The starting design is a nanobody directed at HypA, a hydrogenase maturation factor from a Clostridiales bacterium. Residues are numbered sequentially along each chain, without an antibody numbering scheme.

Target: MRGGPGRRWVRVGSFPSLIIDRFSGGGTTHELGLMDQILRAIRESAAAEGVTRVKTVALVVGRRSGALPDALRFAFEVLTAGGEAGDGDADGSGDGSAADETARLFRGARLIIEEPPVRARCRRCGLEYGEDDGDAATNWAFLCPRCGAGAPEFISGRELRVEFYEGE

Starting nanobody: EVQLAESGGGLVEPGGSLRLSCAASGRTFGIYSMGWGRQAPGKQRELVATITFSGYIKYVDSVKGRFTISRDNAKNTVYLQMNSLKPEDTAVYYCNARLSTNGGTTEESWGQGTQVTVSS

In silico complex, binder last:
Amino acid sequence: MRGGPGRRWVRVGSFPSLIIDRFSGGGTTHELGLMDQILRAIRESAAAEGVTRVKTVALVVGRRSGALPDALRFAFEVLTAGGEAGDGDADGSGDGSAADETARLFRGARLIIEEPPVRARCRRCGLEYGEDDGDAATNWAFLCPRCGAGAPEFISGRELRVEFYEGE
Amino acid sequence: EVQLAESGGGLVEPGGSLRLSCAASGRTFGIYSMGWGRQAPGKQRELVATITFSGYIKYVDSVKGRFTISRDNAKNTVYLQMNSLKPEDTAVYYCNARLSTNGGTTEESWGQGTQVTVSS
């Protein structure tokens, strides 16, 4: 964890994996909800840590996590839009809605996403295999290349978590 | 953005070992994916080892089992331990830092390089 004066690195726990419908016409709607939960969790942590401006949000999003990285990027842009903090509340509430507080906290923030490869262990024969070996890249069912069994234990590829955020 | 300085190269006999170090400065080191590339004479530069901000490591096949990448975020340093060196490993080794953002822009920096020569 690194930062100069006035910078804070804060790790945040994983969010639960969600089942994703890849054919949802509102794929960005699902990721909007996920991103909203992520930003709320960071906002709560930031308040507790005395962070008033977030500069970077770092996510780990596996290919089998149920979330699409590009949709998460779009959701982040939408939910942090209007990053100029100010008196923009139409009814003069000053304290802002959750959306206003989010926009102020995350104004200009970057989102970085790590996409770990899918790796699995065969439950039948114990073989460890994955897409970074090249063998499973074309195997949509993710069958064990040695014994043909399905339904492996995934070692990586199902992650959905905030690794850290940094701010000031 | 981030500035990278390699050290630890040299001349070594086949089967020998070297440890490369890369010191980073200028920006928060922990947000970058770090790596080592190499360029042999007349060849294109190739990444041979990478380590992401969460610590996920990947190697090209030609170095698996012989090279180990690690990072120390406290010291803003990434290392490449190279064992069982072969003449084919002779190259200039470059430190690499990559950062991809929500706008699709990729920031990439390379160091100046350190020569590794494996001579029979």

The nanobody lies against a set of target strands. In CDR1, Thr28 and Ile31 rest on target Trp9, with Ile31 also reaching target Phe164. In CDR2, Phe53 sits among target Ala58, Ile112, Ile113, Glu114, Glu163 and Phe164, while Thr52 and Ser54 hydrogen bond to that same Glu114. In CDR3, Leu99 meets target Ile112, and Asn102 pairs with the backbone of target Leu111.

Every structure here, and every gain, loss or lack of change, is a computational estimate rather than a measurement. Each mutant is built on and compared with the reference, the best design so far.

## Mutant 1: positions 31 and 53

Valine in place of Ile31, with histidine in place of Phe53, is expected to reduce affinity sharply. No reliable binding pose emerges. Both substitutions remove hydrophobic surface next to target Phe164, which may explain the loss, but their effects cannot be separated.

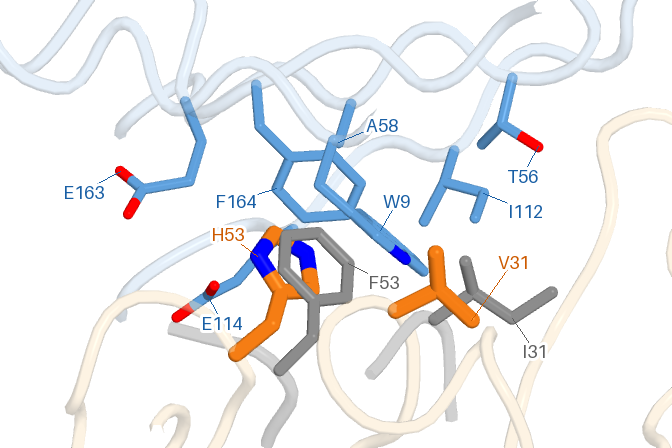
Histidine at 53 and valine at 31 near target Trp9, Ile112 and Phe164, with old side chains gray, new ones orange and target residues blue. Only one of the repeated predictions is pictured each time, with dashes for its possible hydrogen bonds; only those that persist from model to model count as bonds in the text.

## Mutant 2: positions 52, 53 and 101

Valines in place of Thr52 and Phe53, with aspartate in place of Thr101, give a large predicted loss. The model cannot place this mutant with confidence. Valine lacks both the hydroxyl that Thr52 offers target Glu114 and the reach of the Phe53 ring.

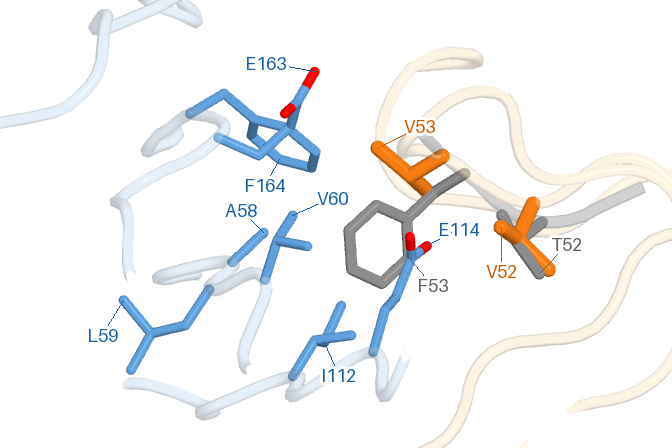
Valines at 53 and 52 near target Ala58, Ile112 and Glu114.

## Mutant 3: positions 52 and 101

Glycine in place of Thr52, with serine in place of Thr101, is predicted to be advantageous. Position 52 gives up its hydrogen bond to target Glu114, but Phe53 gains a backbone hydrogen bond to that residue and Tyr56 now lies against it. Removing the side chain may let CDR2 settle closer. Ser101 also makes fuller contact with target Arg110, so either substitution could contribute. Both enter the reference.

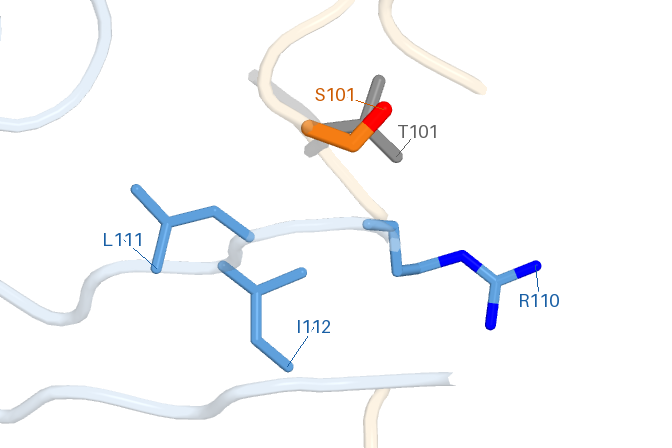
Serine at 101 beside target Arg110, Leu111 and Ile112.

## Mutant 4: positions 30, 53 and 55

With glutamate in place of Gly30, histidine in place of Phe53 and threonine in place of Gly55, the mutant scores far below the reference. Glu30 leans on target Trp9, Thr55 only grazes target Glu114, and His53 keeps all the old partners except target Ile113. So small a shift hardly explains the drop. A more polar ring, or the loss of two flexible glycines, may be responsible.

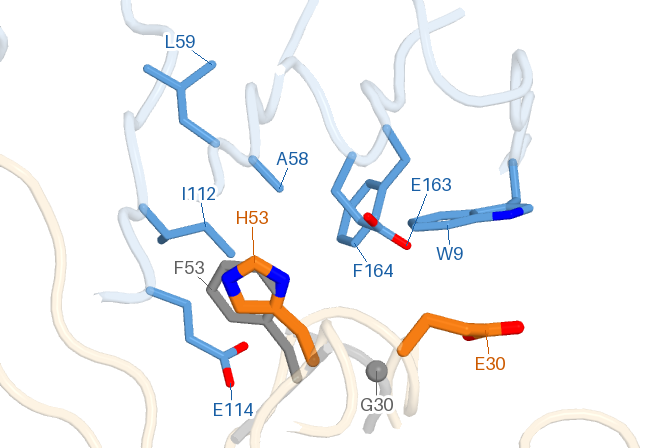
Histidine at 53 and glutamate at 30 near target Trp9, Ile112 and Phe164.

## Mutant 5: positions 99 and 100

Isoleucine in place of Leu99, with lysine in place of Ser100, is predicted to be tolerated, with no clear gain. Ile99 covers target Arg110 and Ile112 just as leucine does. Lys100 approaches the like charge of target Arg73, and Ser101 loses its packing on Arg110, at little apparent net cost. The reference is unchanged.

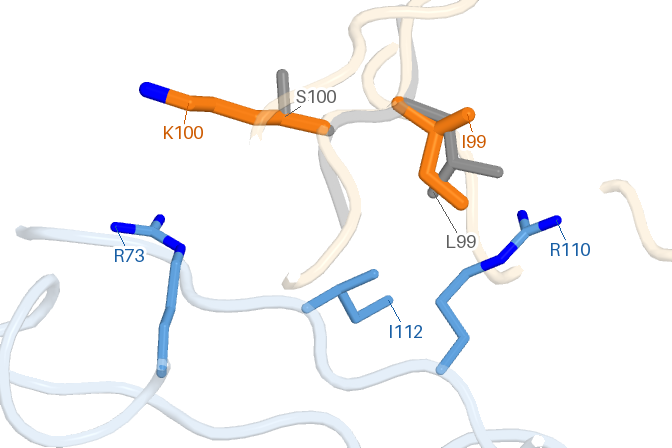
Isoleucine at 99 and lysine at 100 near target Arg73, Arg110 and Ile112.

## Mutant 6: positions 53, 54 and 102

Isoleucine in place of Phe53, proline in place of Ser54 and histidine in place of Asn102 are together predicted to destabilize the complex severely. No dependable pose is found. Proline has neither the backbone NH nor the hydroxyl with which serine can bind target Glu114. The ring at 53 goes too, as does the asparagine that hydrogen bonds to target Glu77 and Leu111.

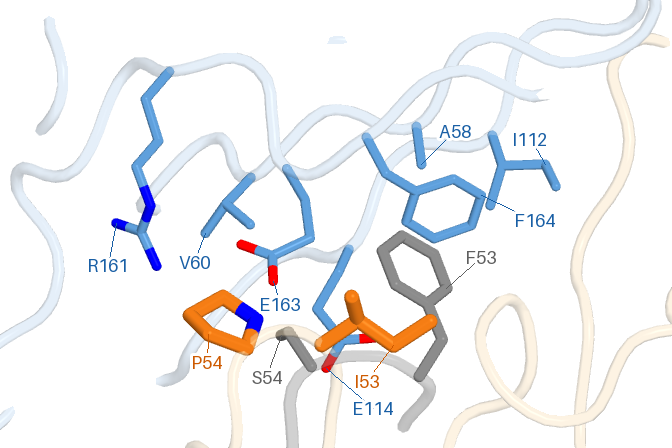
Isoleucine at 53 and proline at 54 near target Glu114, Glu163 and Phe164.

## Mutant 7: positions 28, 56 and 105

Aspartate in place of Thr28, leucine in place of Tyr56 and serine in place of Thr105 are together expected to enhance affinity. Asp28 turns a hydrogen bond with target Arg7 into a salt bridge, although it leaves target Trp9 and nears the negative Glu166. Leu56 loses a backbone hydrogen bond to target Glu114 but still rests on it, and adds a nonpolar contact with target Pro116. Position 105 has no lasting contact either way, so the other two are likelier sources of the gain. All three are carried forward.

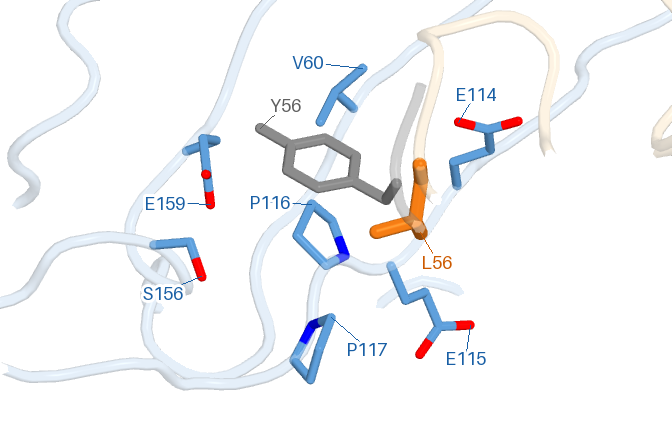
Leucine at 56 beside target Glu114, Pro116 and Pro117.

## Mutant 8: positions 27, 53 and 101

A predicted loss follows from lysine in place of Arg27 and asparagines in place of Phe53 and Ser101. Asn53 adds a hydrogen bond to target Glu114 but no longer covers target Ala58, Ile112, Ile113 or Glu163. Positions 27 and 101 are peripheral before and after. New hydrogen bonds from CDR3 to target Ala109 and Arg110 apparently cannot make up for the lost packing.

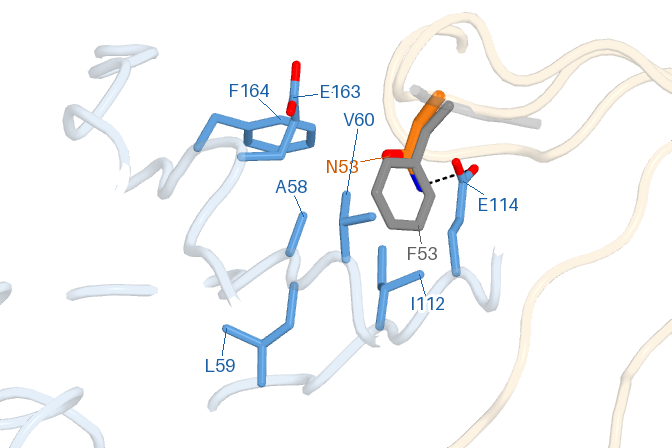
Asparagine at 53 near target Ala58, Ile112, Glu114 and Phe164.

## Mutant 9: positions 100 and 102

Leucine in place of Ser100, with tryptophan in place of Asn102, scores below the reference. Leu100 merely brushes the target. Trp102 finds new partners in target Pro69, Arg73 and Ile113, but abandons Phe76 and the hydrogen bonds to Glu77 and Leu111. Binder Ile31 also slips off target Arg110 and Ile112. Bulk seems a poor substitute for the asparagine's polar fit.

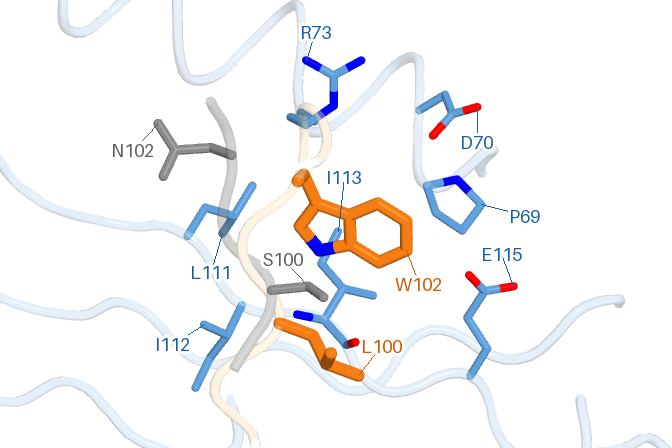
Tryptophan at 102 and leucine at 100 near target Pro69, Arg73 and Ile113.

## Mutant 10: positions 31, 54 and 56

Valine in place of Ile31, arginine in place of Ser54 and aspartate in place of Leu56 are predicted to be highly damaging together. The pose becomes uncertain. Arginine might complement the acidic surface but may be too long for the serine's site, while Asp56 would bring negative charge toward target Glu114. Val31 again shortens a hydrophobic contact.

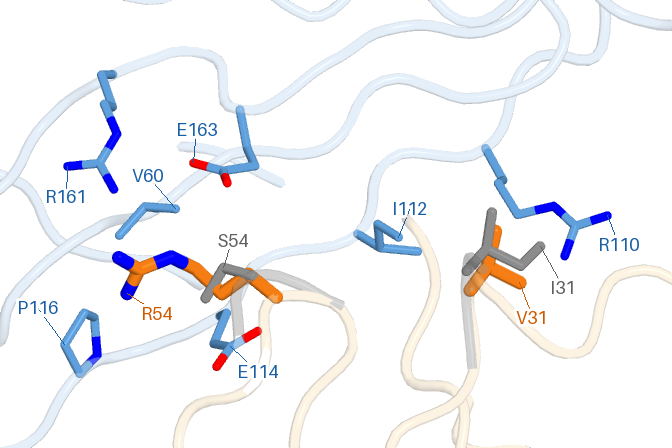
Valine at 31 and arginine at 54 near target Ile112, Glu114 and Glu163.

## Mutant 11: positions 52, 53 and 100

Aspartate in place of Gly52, isoleucine in place of Phe53 and asparagine in place of Ser100 are expected to reduce affinity greatly. No convincing pose remains to inspect. Asp52 would add bulk and like charge beside target Glu114, and isoleucine probably cannot span the patch covered by phenylalanine.

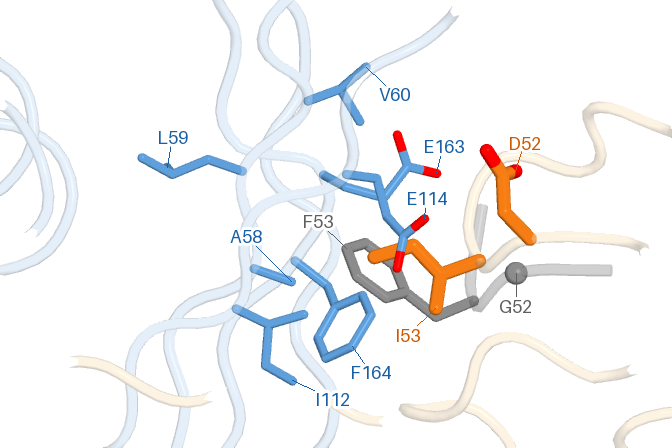
Isoleucine at 53 and aspartate at 52 near target Ile112, Glu114 and Phe164.

## Mutant 12: positions 54 and 100

Glutamate in place of Ser54, with isoleucine in place of Ser100, brings a steep predicted loss. Glu54 keeps the backbone hydrogen bond to target Glu114, but loses the side-chain one and sets its charge against target Glu163. Binder Leu56 also comes away from Glu114. Ile100 stays marginal, making position 54 the likelier cause.

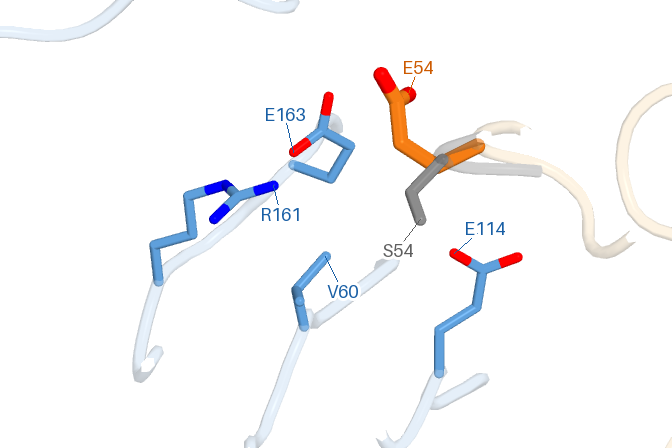
Glutamate at 54 beside target Glu114, Arg161 and Glu163.

## Mutant 13: positions 31, 54 and 99

The mutant with leucine in place of Ile31, tryptophan in place of Ser54 and phenylalanine in place of Leu99 scores far below the reference. It adopts no trustworthy pose. Tryptophan removes the hydroxyl beside target Glu114, and both new rings may crowd the interface, though no single substitution can be blamed.

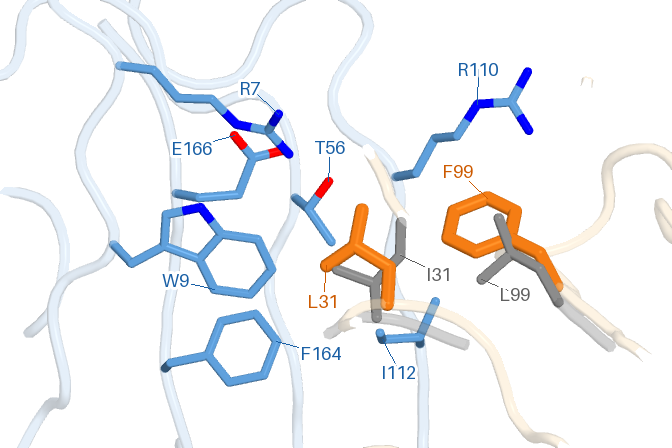
Leucine at 31 and phenylalanine at 99 near target Trp9, Arg110 and Ile112.

## Mutant 14: positions 28, 31 and 56

Glutamates in place of Asp28 and Ile31, with tyrosine in place of Leu56, are predicted to destabilize the complex. Glu28 switches its salt bridge from target Arg7 to Lys55. Glu31 pairs with target Lys55 and Arg110, but leaves Trp9 and approaches Glu166. Tyr56 misses target Pro116, and Asn102 loses its backbone pairing with target Leu111. The extra salt bridges do not appear to repay these losses.

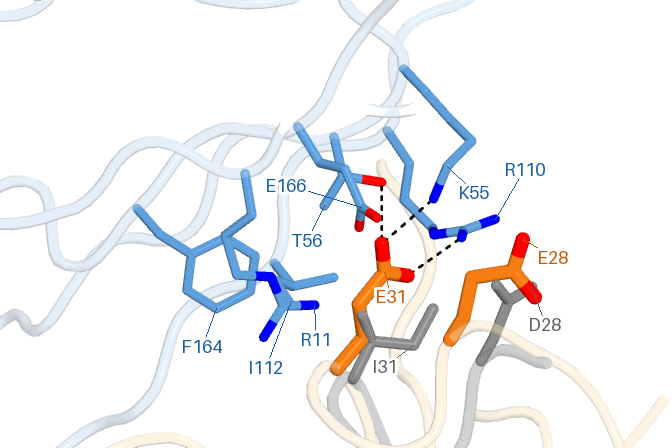
Glutamates at 31 and 28 near target Lys55, Arg110 and Glu166.

## Mutant 15: positions 52 and 101

Threonine in place of Gly52, with isoleucine in place of Ser101, is predicted to be strongly damaging. Thr52 regains its hydrogen bond to target Glu114 while Phe53 loses its own, reversing the exchange in mutant 3 and suggesting that CDR2 fits better with glycine. Ile101 makes little contact but may share the blame. Binder Ile31 and Leu99 both leave target Arg110, although Asp28 gains a salt bridge to it.

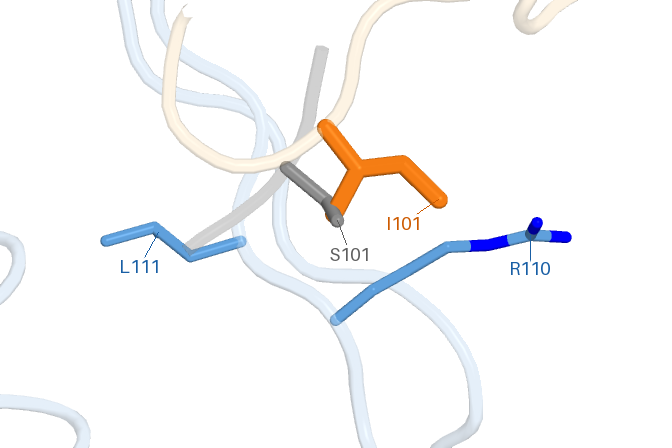
Isoleucine at 101 beside target Arg110 and Leu111.

## Mutant 16: positions 27 and 30

Lysine in place of Arg27, with alanine in place of Gly30, leaves predicted affinity about the same. Lys27 loses a faint contact with target Arg7, while the Ala30 methyl settles on target Trp9. Neither substitution is kept.

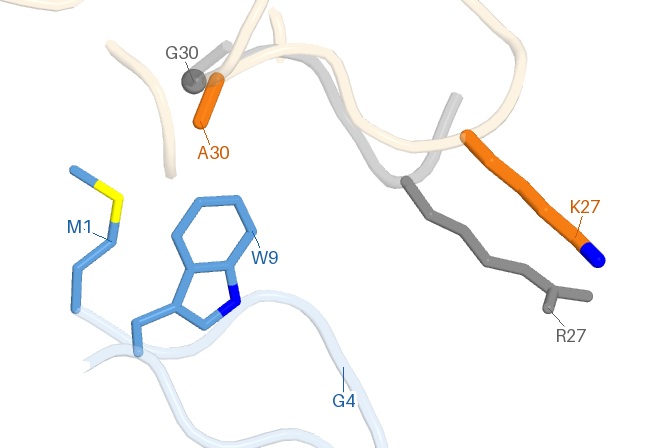
Alanine at 30 and lysine at 27 near target Met1, Gly4 and Trp9.

## The resulting design

Mutant 7 is the best design overall. It carries Asp28, Gly52, Leu56, Ser101 and Ser105, has a confidently modelled interface, and scores far above the starting nanobody.

Final nanobody: EVQLAESGGGLVEPGGSLRLSCAASGRDFGIYSMGWGRQAPGKQRELVATIGFSGLIKYVDSVKGRFTISRDNAKNTVYLQMNSLKPEDTAVYYCNARLSSNGGSTEESWGQGTQVTVSS

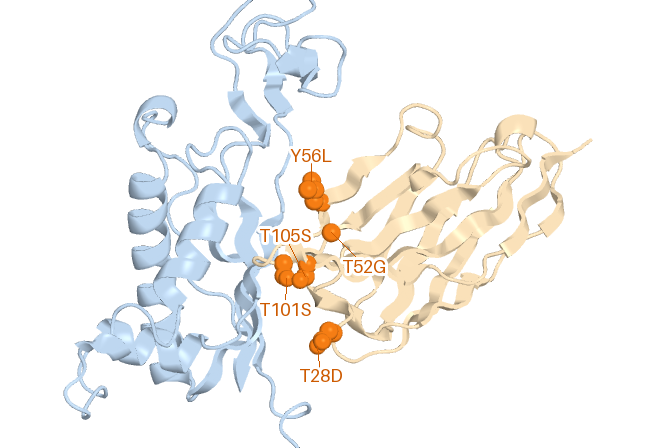
The final complex, with the target pale blue, the binder pale orange and side chains that differ from the start as orange spheres.

## What this target wants

The predictions favor a hydrophobic center, with binder Phe53 spread over target Ala58, Ile112 and Phe164, and binder Ile31 between target Trp9, Ile112 and Phe164. Every mutant altering either position scores lower, though always alongside other substitutions.

Around target Glu114, they favor glycine at binder position 52, a small hydrogen-bonding serine at 54 and a nonpolar leucine at 56 that reaches target Pro116. In CDR3, the preferred residues are leucine or isoleucine at 99, serine at 101, and asparagine at 102 to bond with target Leu111 and Glu77. At the rim, binder Asp28 pairs with target Arg7, and framework Lys64 with target Asp132.

The modelled results argue against acidic residues at binder positions 52, 54 and 56, against proline or bulk at 54, and against trading the central packing or the Asn102 hydrogen bonds for new contacts elsewhere.